# A nanobody against a bacterial BrnT family toxin

Target toxin: MARFEFDEDKSKANQEKHGIDFLVAQELWEDTDLLEIQAKSNDELRFLVIGIIGAIHWSAVITYRNESIRLISVRRARKKEIALYES

Starting nanobody, numbered sequentially: QVQLQESGGGLVQPGGSLRLSCAASGSTFSIIGIGWYRQAPGKQREQVATISSRGNTNYADSVKGRFTISRDNAKNTVYLQMNSLKPEDTAVYYCNAYYLEDNLDIYDSWGQGTQVTVSS

The site spanned the target's strand residues Leu35, Ile37 and Leu48, the neighbouring loops, and a C-terminal helix carrying Lys80, Glu81 and Leu84. All structures and effects were computed, not measured. Each mutant was built on and compared with the reference, the best design so far.

## CDR3 and CDR2 along the strands and loops

The first swap, p.Asp102Ser, replaced a CDR3 residue that rested on target Ser41 and hydrogen-bonded through its backbone to Arg46. Bearing it, the binder was predicted to bind about as strongly. The serine only grazed target Lys40, so the old contacts seemed dispensable. The reference stayed.

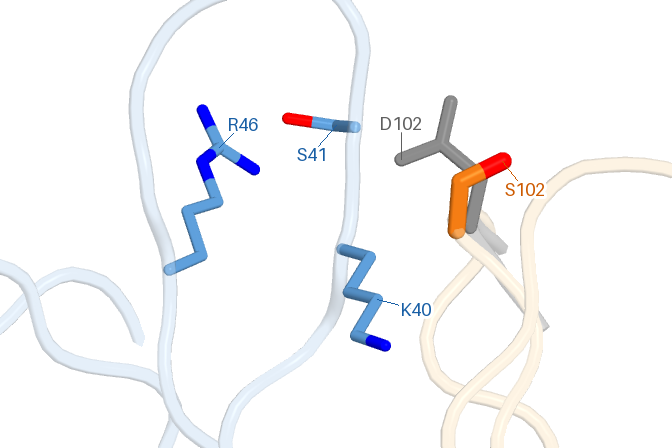
p.Asp102Ser near target Lys40, Ser41 and Arg46, with the old side chain gray, the new orange and the target blue. In every panel, a dashed line is a polar contact in that particular model; a bond that most other predictions lack is treated as absent in the text.

CDR3's Leu100 lay against target Ile37, Ala39 and Leu48. When p.Leu100Trp went in, predicted affinity fell sharply. No reliable pose emerged; the indole was probably too bulky for this hydrophobic patch.

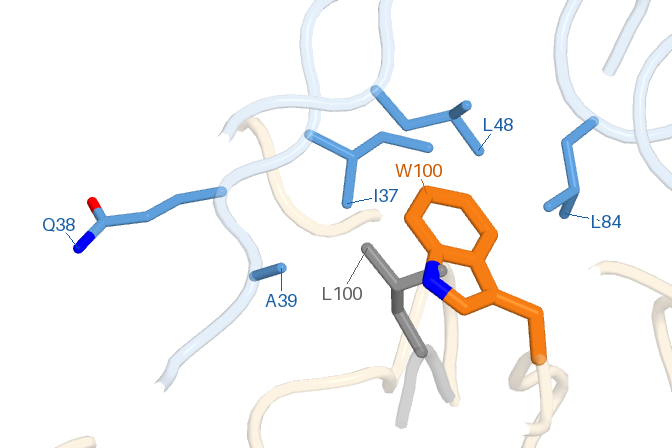
p.Leu100Trp laid onto the earlier pose, near target Ile37, Ala39 and Leu48.

Logged p.Arg54Ser, p.Asp102Ser and p.Tyr107Phe. CDR2's Arg54 had hydrogen-bonded to the backbone of target Asp33 and Tyr85 and leaned on Asp33 and Leu35; Asp102 had met Ser41 and Arg46, and Tyr107 had brushed Lys80. Predicted affinity: much worse. The complex could not be modelled convincingly. With p.Asp102Ser tolerated alone, suspicion fell mainly on losing the arginine.

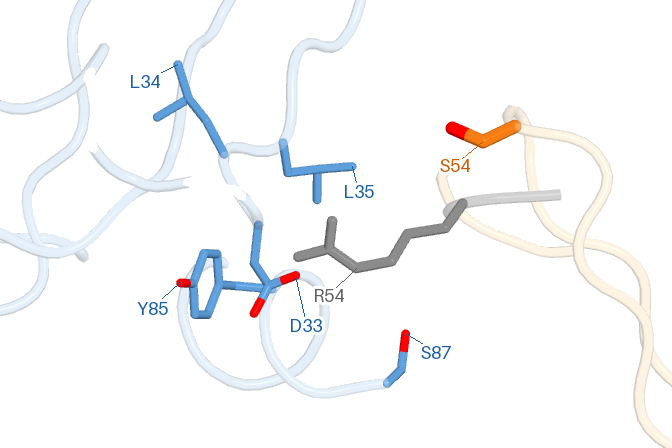
p.Arg54Ser laid onto the earlier pose, near target Asp33, Leu35 and Tyr85.

Next, p.Arg54Trp alone replaced the partner of target Asp33, Leu35 and Tyr85. This mutant was predicted to bind far less strongly and had no dependable pose. Bulk apparently could not replace a flexible side chain donating hydrogen bonds to backbone carbonyls.

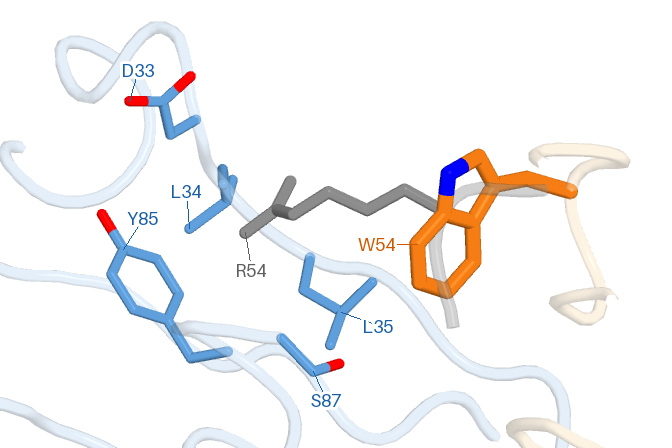
p.Arg54Trp laid onto the earlier pose, near target Asp33, Leu35 and Tyr85.

## Around the target's C-terminal helix

CDR1's Ile34 had no steady target contact, while CDR3's Tyr98 rested on target Leu84. With p.Ile34Thr and p.Tyr98Phe, predicted affinity rose, and this became the reference. Thr34 stayed off the target and Phe98 still met Leu84, so the contacts neither explained the gain nor assigned it to either swap.

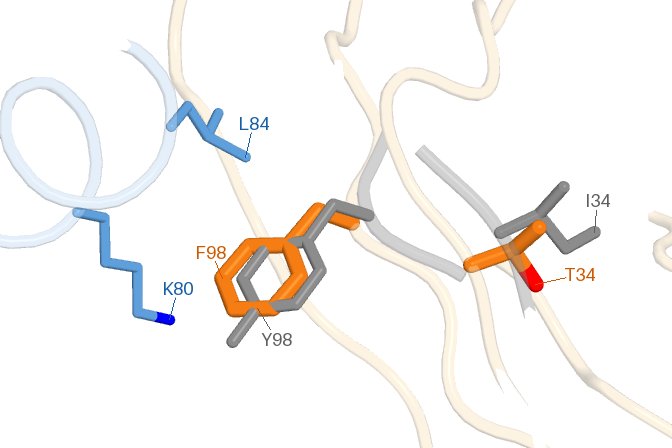
p.Tyr98Phe and p.Ile34Thr, with target Lys80 and Leu84.

Logged p.Phe29Ser, p.Arg54Gly and p.Asp102Ser. CDR1's Phe29 had grazed target Lys40, Arg54 had bonded to Asp33 and Tyr85, and Asp102 to Arg46. Predicted affinity: much worse. No credible pose was found, plausibly again for want of the arginine, though the swaps were not separated.

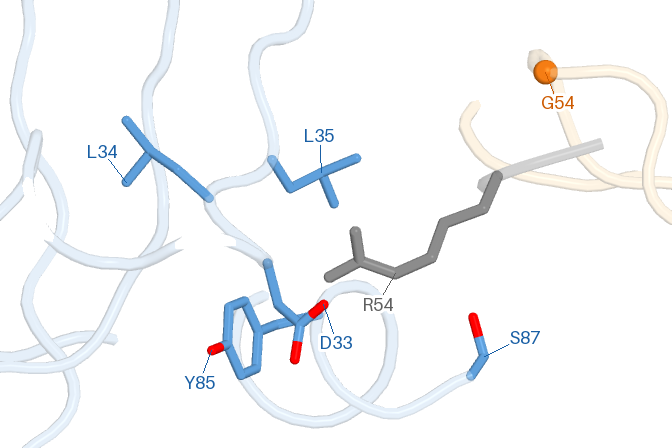
p.Arg54Gly laid onto the earlier pose, near target Asp33, Leu35 and Tyr85.

CDR3's Tyr107 only skimmed target Lys80. Bearing p.Tyr107Glu, the binder was predicted to bind less strongly. The glutamate formed no steady contact, even with that lysine, and binder Asp105 lost its salt bridge to target Arg78. Another acid beside Asp105 and Asp108 may have unsettled the loop.

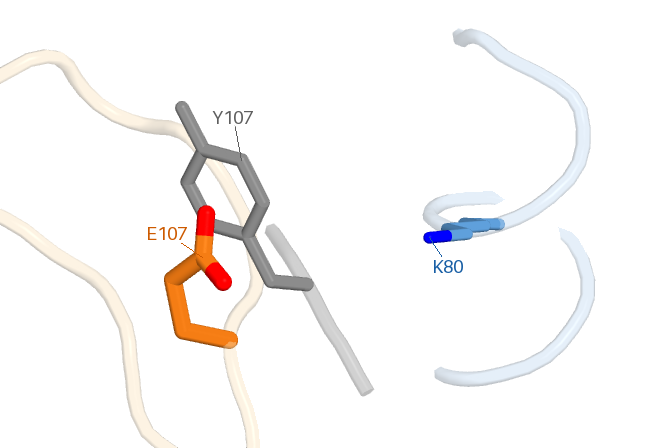
p.Tyr107Glu with target Lys80.

CDR1's Ile32 sat against target Ile37 and Leu84. When p.Ile32Val went in, predicted affinity rose, giving a new reference. Valine kept both contacts, and binder Ile106 now reached target Lys80. Trimming one carbon perhaps let the surfaces settle closer.

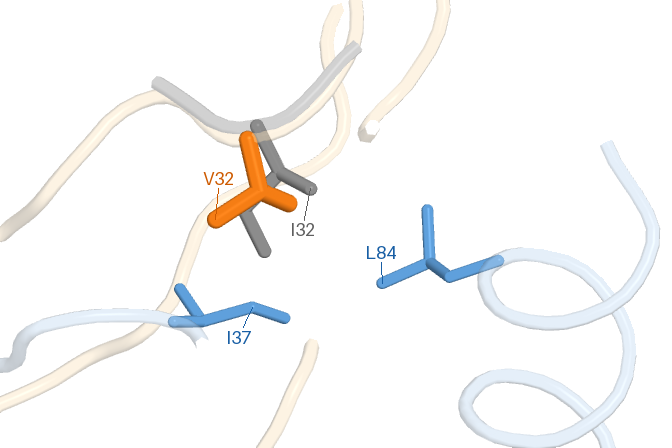
p.Ile32Val with target Ile37 and Leu84.

Logged p.Ser52Gly and p.Phe98Tyr. CDR2's Ser52 had brushed target Ser87, and Phe98 had covered Lys80 and Leu84. Predicted affinity: maintained, leaving the reference unchanged. Those contacts persisted, and binder Ser53 gained a backbone hydrogen bond to Ser87. Either aromatic ring appeared to suit the helix.

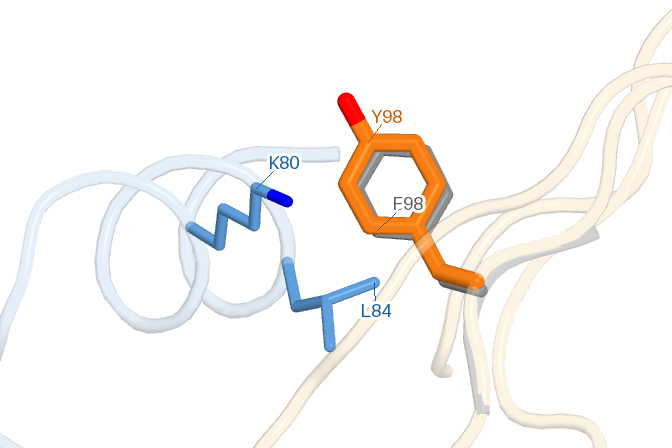
p.Phe98Tyr with target Lys80 and Leu84.

The next mutant combined p.Ser52Arg, p.Phe98Leu and p.Ile106Thr. Ser52 had grazed target Ser87, Phe98 had covered Lys80 and Leu84, and Ile106 had nestled among Leu48, Lys80, Glu81 and Leu84. It was predicted to bind far less strongly, without a reliable pose. Thinner hydrophobic cover on the helix, crowding by Arg52, or both could have been responsible.

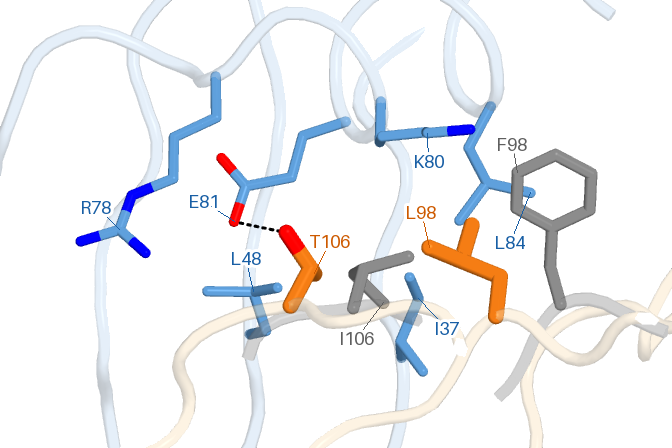
p.Ile106Thr and p.Phe98Leu laid onto the earlier pose, near target Leu48, Lys80, Glu81 and Leu84.

## The strand patch and its rim

Leu100 still lay on target Ile37, Ala39 and Leu48. With p.Leu100Ile, predicted affinity rose, and the swap was carried forward. Isoleucine kept the same partners, although binder Ser30 lost its hydrogen bond to the target's Gln38 backbone. The contacts did not explain the gain; a β-branched shape may have fitted better at the same size.

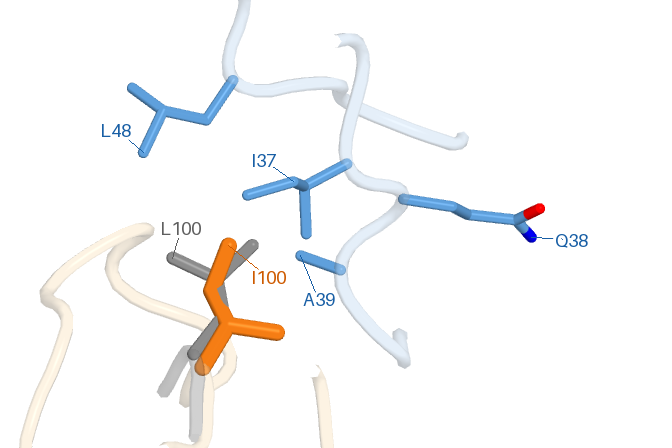
p.Leu100Ile with target Ile37, Gln38, Ala39 and Leu48.

Logged p.Ser53Ala, p.Asp102Pro and p.Asp105Gln. Ser53 had touched target Leu35 and Leu84 and hydrogen-bonded to Ser87 and the Leu84 backbone; Asp102 had brushed Lys40, and Asp105 had formed a salt bridge with Arg78. Predicted affinity: improved, making this the reference. Ala53 kept both leucines, Pro102 grazed Ala39 and Lys40, and Gln105 hydrogen-bonded to Arg78. Binder Leu104 let go of target Ala39, and Ile106 of Lys80. A methyl suits leucine neighbours and proline can stiffen a loop, but no swap could be credited individually.

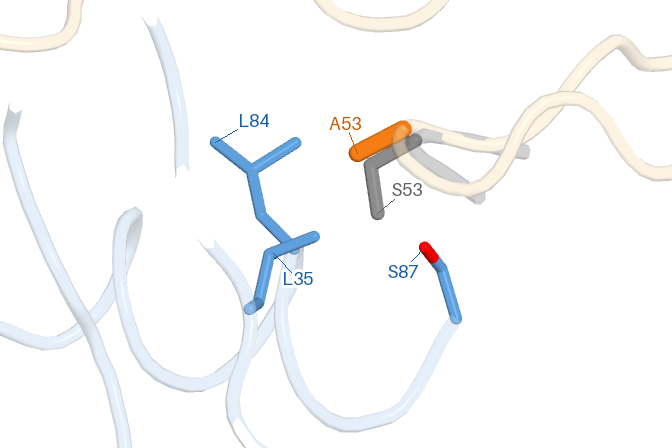
p.Ser53Ala with target Leu35, Leu84 and Ser87.

Then came p.Ser52Val and p.Arg54Gln, where Ser52 had rested on target Ser87 and Arg54 had bonded to Asp33 and Tyr85. Bearing both, the binder was predicted to bind far less strongly. Val52 only brushed Ser87, Gln54 bonded to the target's Glu36 backbone instead, and binder Ala53 left both leucines. Glutamine probably could not bridge the arginine's partners, though valine may have contributed.

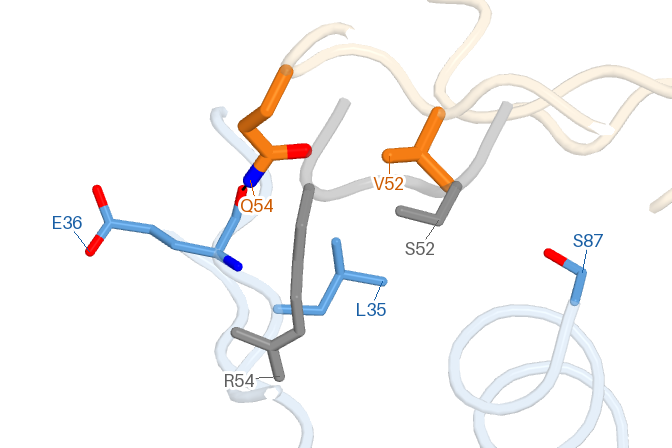
p.Arg54Gln and p.Ser52Val near target Leu35, Glu36 and Ser87, with the old binder laid onto the new pose.

When p.Arg54Ile alone replaced the residue linking target Asp33, Leu35 and Tyr85, predicted affinity fell. Isoleucine scarcely reached Leu35, and binder Ala53 lost target Leu84. Unable to donate side-chain hydrogen bonds, it presumably left CDR2 less firmly held.

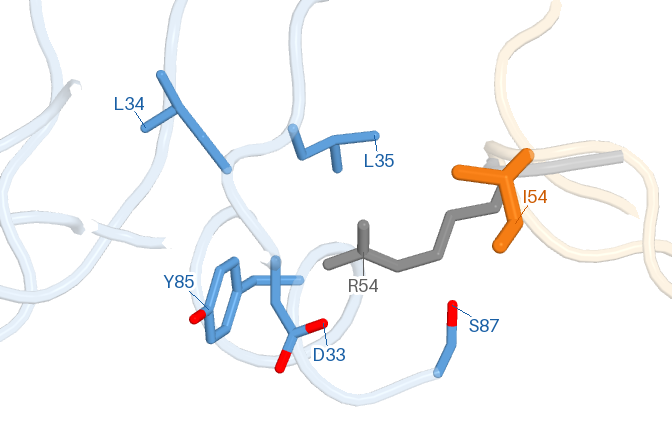
p.Arg54Ile with target Asp33, Leu35 and Tyr85.

## Positions across the CDR loops

Logged p.Phe29Arg, p.Glu101Tyr and p.Leu104Gln. Phe29 and Glu101 had grazed target Lys40 and Ala39, respectively, while Leu104 had lain against Arg46, Phe47, Leu48 and Val61. Predicted affinity: much worse. The pose shifted: Arg29 made a backbone-to-backbone hydrogen bond with target Lys40, Tyr101 brushed Ser41, and Gln104 moved to Ile72. Making the hydrophobic Leu104 polar was a likely cause, though untested alone.

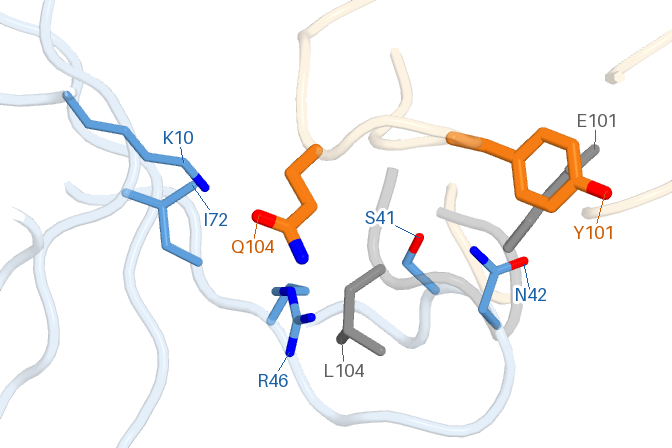
p.Leu104Gln and p.Glu101Tyr near target Ser41, Arg46 and Ile72, with the old binder laid onto the new pose.

Tyr107 still skimmed target Lys80. Bearing p.Tyr107His, the binder was predicted to bind about as strongly, and the reference stayed. Histidine made the same glancing contact, suggesting that a largely uncharged ring was tolerated where an acid had not been.

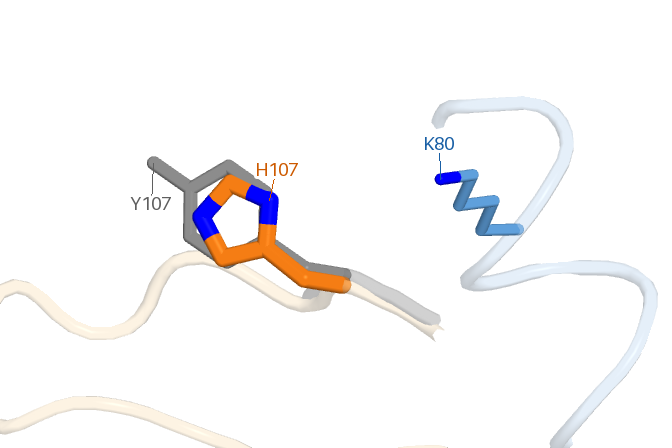
p.Tyr107His with target Lys80.

Phe29 grazed target Lys40, Ala53 touched Leu35 and Leu84, and Arg54 bonded to Asp33 and Tyr85. With p.Phe29Ser, p.Ala53Ser and p.Arg54Gly, predicted affinity fell sharply. Ser29 still brushed Lys40, but neither Ser53 nor Gly54 held a steady target contact. Serine had made contacts at 53 while Arg54 was present, so the missing arginine was the likeliest cause.

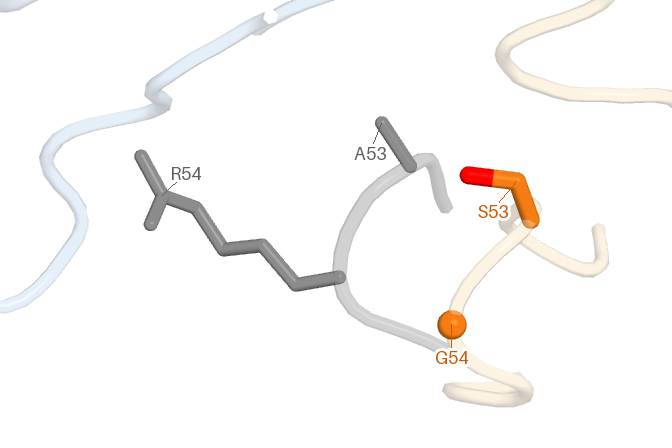
p.Arg54Gly and p.Ala53Ser with the old binder laid onto the new pose, and no target residue close enough to draw.

## What the target wants

The best design carried p.Ile32Val, p.Ile34Thr, p.Ser53Ala, p.Tyr98Phe, p.Leu100Ile, p.Asp102Pro and p.Asp105Gln. It was predicted to bind far better than the start, with a confidently modelled interface.

Final nanobody: QVQLQESGGGLVQPGGSLRLSCAASGSTFSIVGTGWYRQAPGKQREQVATISARGNTNYADSVKGRFTISRDNAKNTVYLQMNSLKPEDTAVYYCNAFYIEPNLQIYDSWGQGTQVTVSS

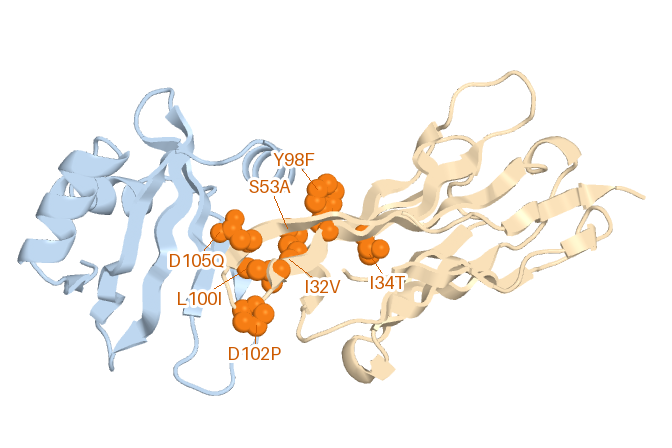
The final complex, with the target pale blue, the binder pale orange and the changed side chains as orange spheres.

The predictions favored arginine at binder position 54, bonded to the backbone of target Asp33 and Tyr85; every mutant lacking it fared worse. They also favored modestly sized hydrophobic side chains over target Leu35, Ile37, Leu48 and Leu84: the binder's Val32, Ala53, Ile100, Leu104 and Ile106, with an aromatic ring at 98. Of these, only the gains at 32 and 100 were isolated.

At the rim, binder Thr28 rested on target Lys40, Gln105 hydrogen-bonded to Arg78, and Asp108 formed a salt bridge with Lys80. Position 102 was permissive, and 107 accepted tyrosine or histidine. The predictions argued against tryptophan at 100, glutamate at 107 and, less certainly, polar residues at 104 or 106 and larger ones at 52.